Scientist: The target is an archaeal protein with a carbamoyltransferase Kae1-like domain. What does the site look like?

Colleague: It combines exposed strand edges with helices and loops bearing hydrophobic side chains. Nothing here is assayed, so all structures and binding effects are a model's predictions.

Scientist: The target sequence is MVGGDLATTYPLRMAAGVLYERDDFEKFLYSNEDKFPHGREEIDVVLKEARKRKGITTTSCGRILDAASALLGICTRRTYEGEPAMKLESHAAGGKSYGIKPEIEWSNVAILDTSYLMNWLWENRNRNSKNLAFSVEEYIAEGLAEIAVDYAKREHVKSVAVSGGCAYNEHIVKAIRRKVEASSLIFLLNEKVPAGDGGISFGQAIVADAKMR

The starting design, a 67-residue minibinder, is MSKLDKENPNMSLAFDEEGEPYIFIALSDEDAEKLAKEIEEHPEKFGLVFYMKDGKLVVAKVEPKDN

The first trial is F24->V in the binder's second strand. What happens?

Colleague: F24 rests against target A161, S163, V193 and P194. With valine, computed binding goes down, and no reliable pose emerges. Valine is probably too short to span that patch.

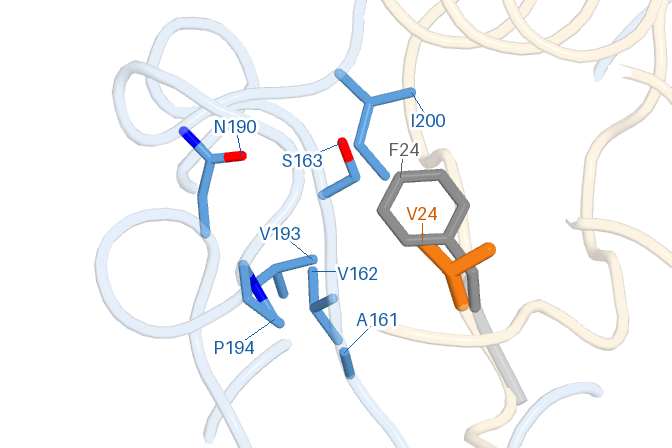
F24->V near target A161, S163 and P194, with the old side chain gray, the new one orange and target residues blue. Only one of the repeated predictions is pictured each time, with dashes for its possible hydrogen bonds; the discussion ignores those that don't recur across predictions.

Scientist: What about L27->K with M52->P?

Colleague: Binder loop residue L27 touches target V162, Y168 and I172, and its backbone hydrogen-bonds to S163. M52, in the third strand, meets target T58, T59, S60 and T114. The pair brings a large predicted loss and an uncertain pose. Either a charge in a hydrophobic patch or a proline disrupting the strand could be responsible.

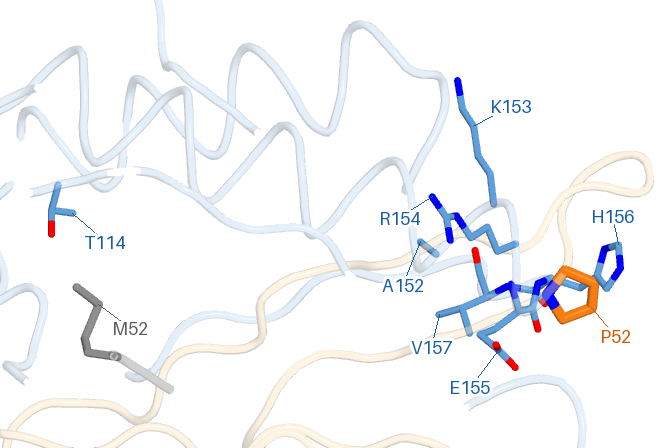
M52->P with target T114 and A152 through V157.

Scientist: And F24->R with L27->A, at two of those same positions?

Colleague: This removes the ring beside target P194 and the leucine beside I172. Predicted affinity decreases. The binder shifts, R24 forms a hydrogen bond to target S163 and a salt bridge with E191, and A27 only grazes the surface. The new polar contacts apparently cannot repay the lost hydrophobic packing.

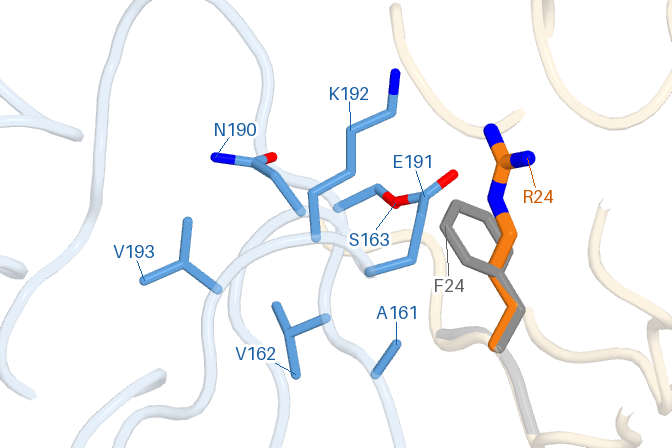
F24->R with target S163, E191 and V193.

Scientist: How does D54->P fare?

Colleague: D54, in the loop between the binder's third and fourth strands, brushes target T57, T58 and S115. Computed binding is essentially unchanged, so the starting design stays. The pose moves and proline still makes little contact, suggesting that the loop tolerates its rigidity.

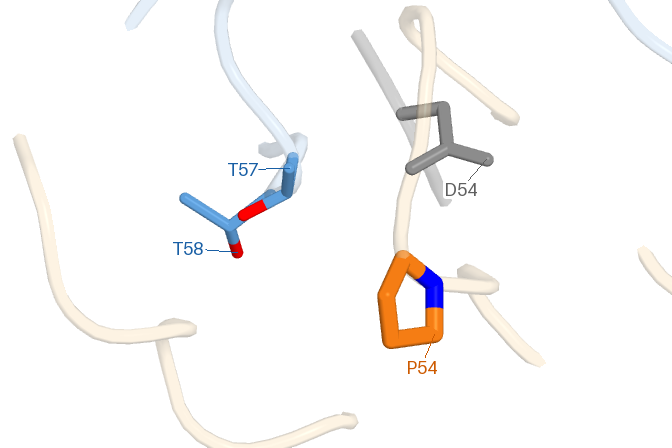
D54->P beside target T57 and T58.

Scientist: Suppose L27->A comes with M11->L.

Colleague: M11, in the binder's first strand, lies against target L144, I147 and A148, while L27 covers the V162 patch. The design is less likely to bind, by the model, and has no dependable pose. Shortening L27 may contribute, but neither substitution is tested alone.

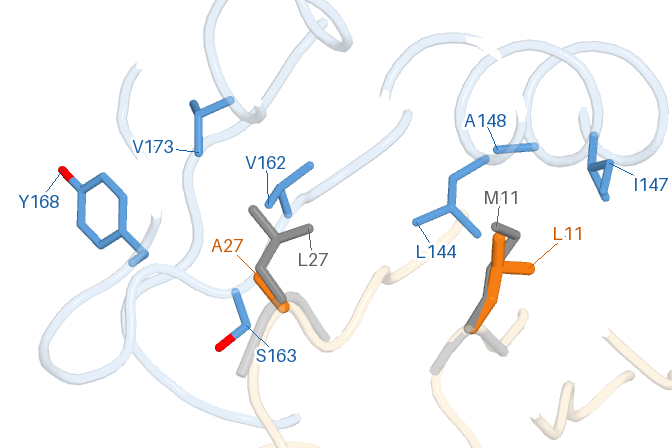
L27->A and M11->L with target L144, I147, V162 and Y168.

Scientist: What do N10->P and E44->R do?

Colleague: Both are in binder loops, where N10 skims target S60 and C61 and E44 skims A205. Together they give a predicted gain and become the current lead. P10 packs against target C61 and binder F24 adds target K192, while R44 has no lasting contact. Proline may steady its loop, though the credit cannot be divided.

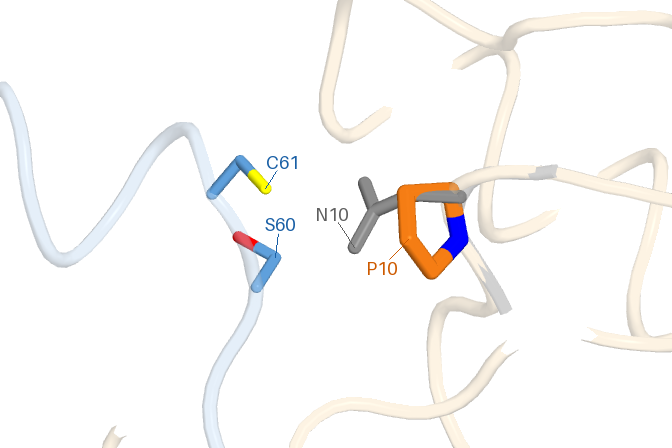
N10->P beside target S60 and C61.

Scientist: From there, what about E18->K and M52->F?

Colleague: Binder loop residue E18 makes no consistent contact, and M52 now touches target T59, S60 and T114. Predicted affinity increases sharply, so both substitutions join the current lead. F52 keeps those neighbors and adds target C61 and I64, while K18 stays off the interface. The ring plausibly fills the space better, although the charge reversal could also matter.

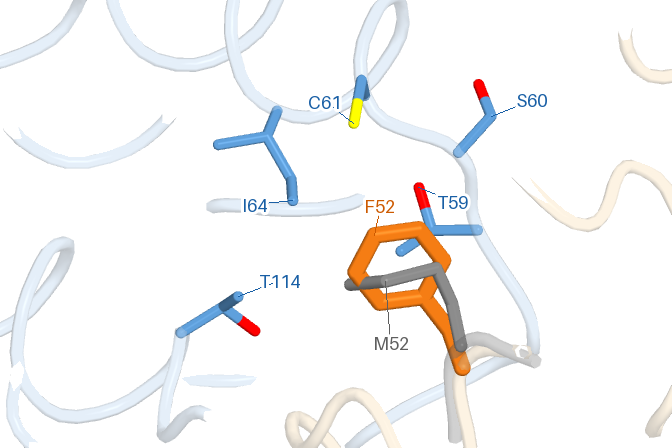
M52->F among target T59, S60, C61, I64 and T114.

Scientist: Back in the nearby binder loop, how about D54->I?

Colleague: D54 now lightly touches target I56 and S115. Computed binding goes down steeply. I54 merely brushes target T58, the pose shifts, and binder F52 loses target I64. Since proline is tolerated in the earlier design, the trouble may be a branched side chain in the turn, more than the missing charge.

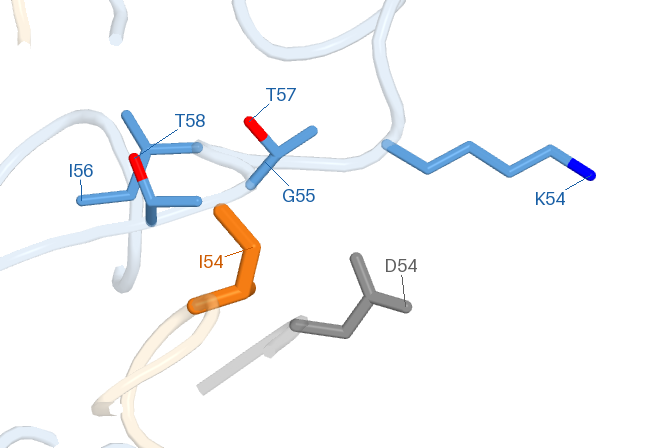
D54->I near target I56, T57 and T58.

Scientist: What is the effect of F46->L?

Colleague: F46, in the loop after the binder's second helix, sits on target P194. Leucine is expected to reduce affinity greatly. The binder shifts, and L46 leaves P194, only grazing target F202. Aromatic rings stack well against proline, which may explain why leucine is a poor replacement.

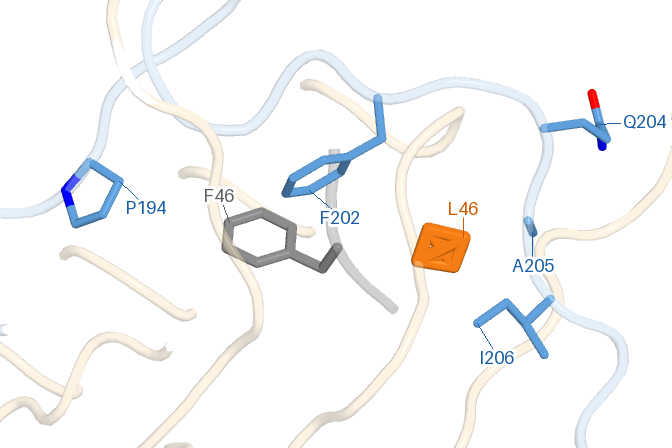
F46->L with target P194 and F202.

Scientist: And M11->W?

Colleague: In the current lead, M11 lies against I147 and A148 of a target helix. The result is a large predicted loss, with no trustworthy pose. Rigid, bulky tryptophan probably cannot fit where flexible methionine does.

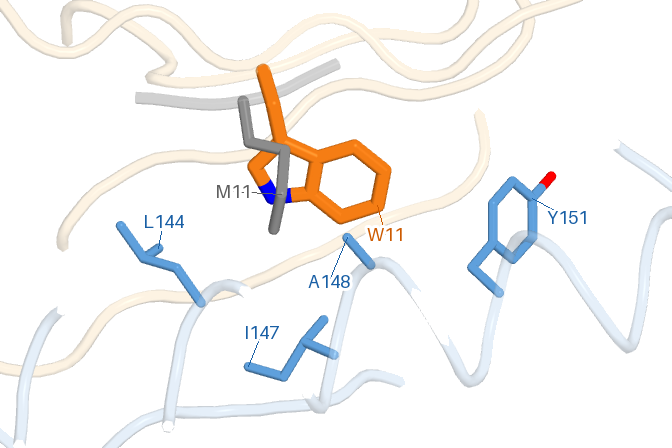
M11->W near target L144, I147, A148 and Y151.

Scientist: What follows from E41->L with F50->L?

Colleague: E41, on the binder's second helix, has no regular target partner. F50, in the third strand, packs against target I147 and Y151. The design is far less likely to bind, by the model. Neither leucine holds a contact, and binder L27 and F52 lose target I172 and T114, respectively. Removing the ring is the likelier cause, though it is not isolated.

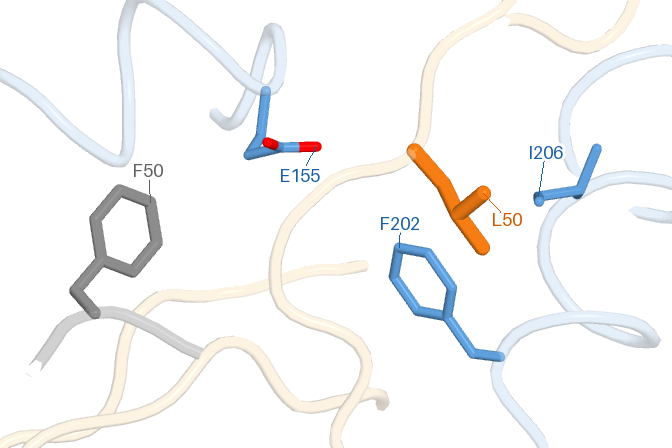
F50->L with target E155, F202 and I206.

Scientist: How about R44->K with D54->V?

Colleague: Binder R44 has no stable contact, and D54 just reaches target I56 and S115. Predicted affinity decreases. K44 remains free and V54 packs on target I56, but binder L13 and V59 lose target E155 and V109. Valine, branched like isoleucine, may suit the turn poorly, though lysine could contribute.

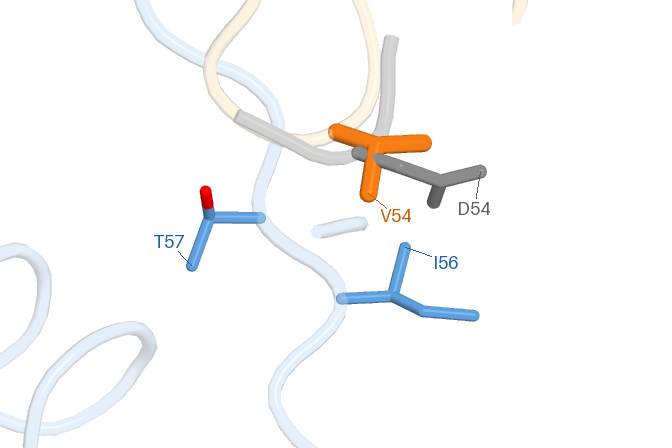
D54->V beside target I56 and T57.

Scientist: What does F15->Y do?

Colleague: F15, in the binder's first strand, makes no persistent target contact. Tyrosine is expected to enhance affinity, and this becomes the current lead. Y15 also stays off the target, while binder L13 picks up target V157. The contacts do not clearly explain the gain.

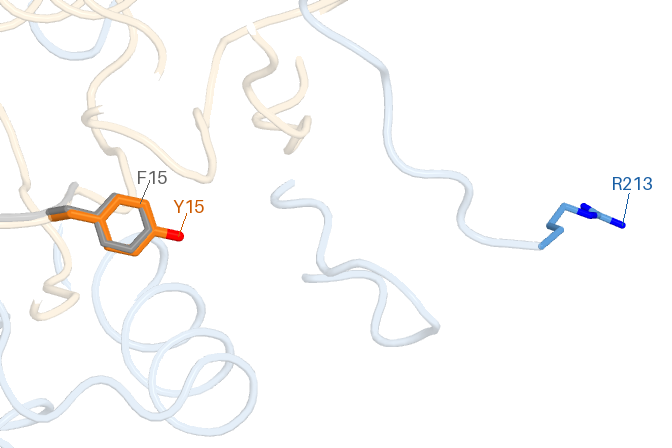
F15->Y with target R213.

Scientist: What about G55->Q and V59->W?

Colleague: The backbone of binder loop residue G55 hydrogen-bonds to target T114 and S115. V59, in the fourth strand, touches target V109 and Y151. Computed binding goes down markedly. In a shifted pose, Q55 keeps T114 but loses S115, while W59 hydrogen-bonds to the target N108 backbone and loses Y151. The turn may need glycine's flexibility, or tryptophan may be too large.

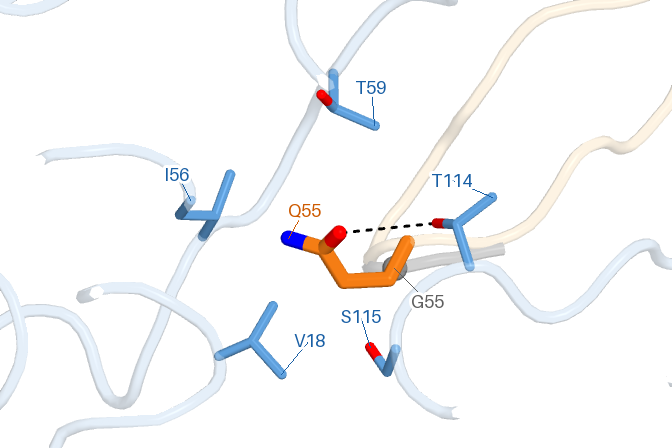
G55->Q near target I56, T114 and S115.

Scientist: And F50->L together with L57->W?

Colleague: F50 covers target I147 and Y151, while L57, in the binder's fourth strand, packs on target L112 and pairs with its backbone. This gives a large predicted loss. L50 again loses contact. W57 reaches widely, including to target C61, I64 and L144, but the pose shifts and binder P10 loses C61 and L144. Tryptophan may displace useful packing, although F50->L could account for the loss itself.

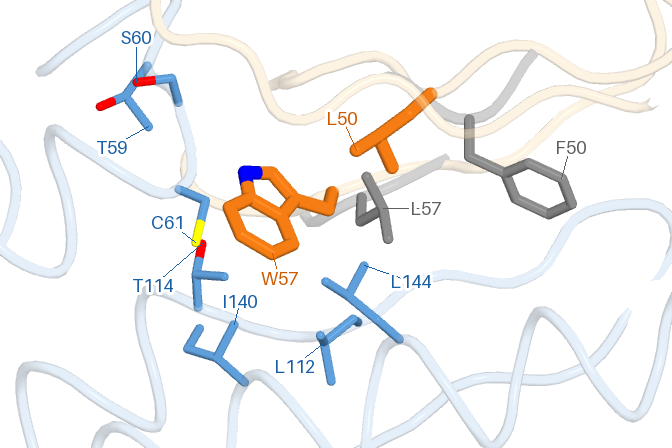
L57->W and F50->L with target C61, L112 and L144.

Scientist: What happens with Y22->L and I23->P?

Colleague: Both lie in the binder's second strand. Y22 touches target A161 and P194, while I23 packs on target V157 and V160 and forms backbone hydrogen bonds with S159 and A161. Predicted affinity decreases greatly, and the pose is unresolved. Proline lacks an amide hydrogen and probably breaks the strand pairing, though losing the ring may also count.

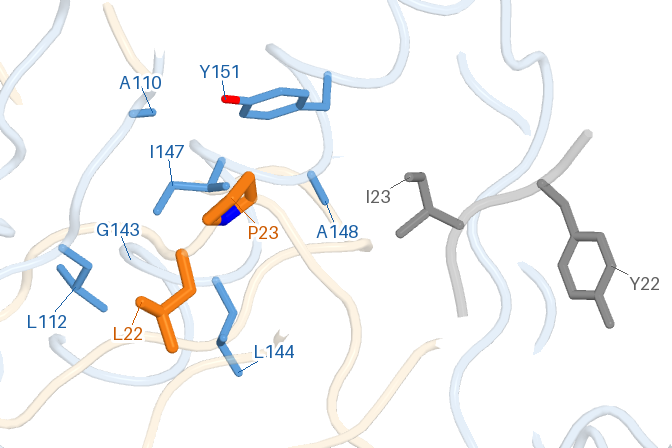
I23->P and Y22->L with target L112, L144, I147 and Y151.

Scientist: Which design is best overall?

Colleague: The one carrying N10->P, F15->Y, E18->K, E44->R and M52->F. It shows a large predicted gain over the start, with a confidently modelled interface.

Its sequence is MSKLDKENPPMSLAYDEKGEPYIFIALSDEDAEKLAKEIEEHPRKFGLVFYFKDGKLVVAKVEPKDN

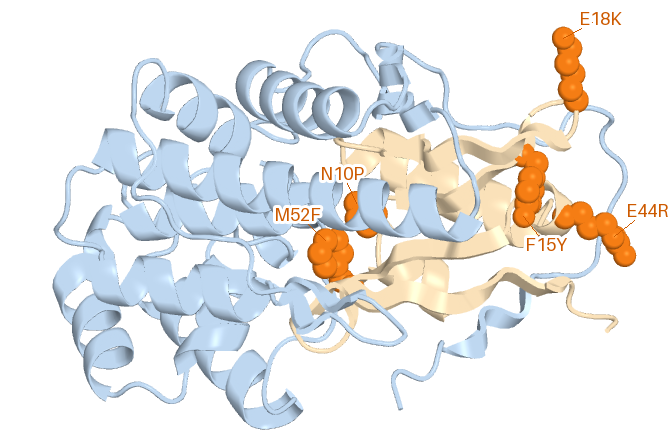
The final complex, with the target pale blue, the binder pale orange and side chains differing from the start as orange spheres.

Scientist: So what does this target want from a binder?

Colleague: The predictions favor backbone pairing in two places: binder I23 and I25 along target S159 to S163, and binder G55 and L57 along target L112 to S115. Around these, they favor aromatic rings, with F24 and F46 on target P194, F50 against I147 and Y151, and F52 beside C61 and I64. Moderately sized hydrophobic side chains suit binder positions 11 and 27, and proline fits at 10. Support for positions 10, 27, 50 and 52 comes only from paired substitutions.

The predictions argue against shrinking those rings, putting proline in the strands, placing branched residues at binder position 54, or forcing tryptophan into packed positions. Extra contacts at one residue seem to help little when the rest of the interface is displaced.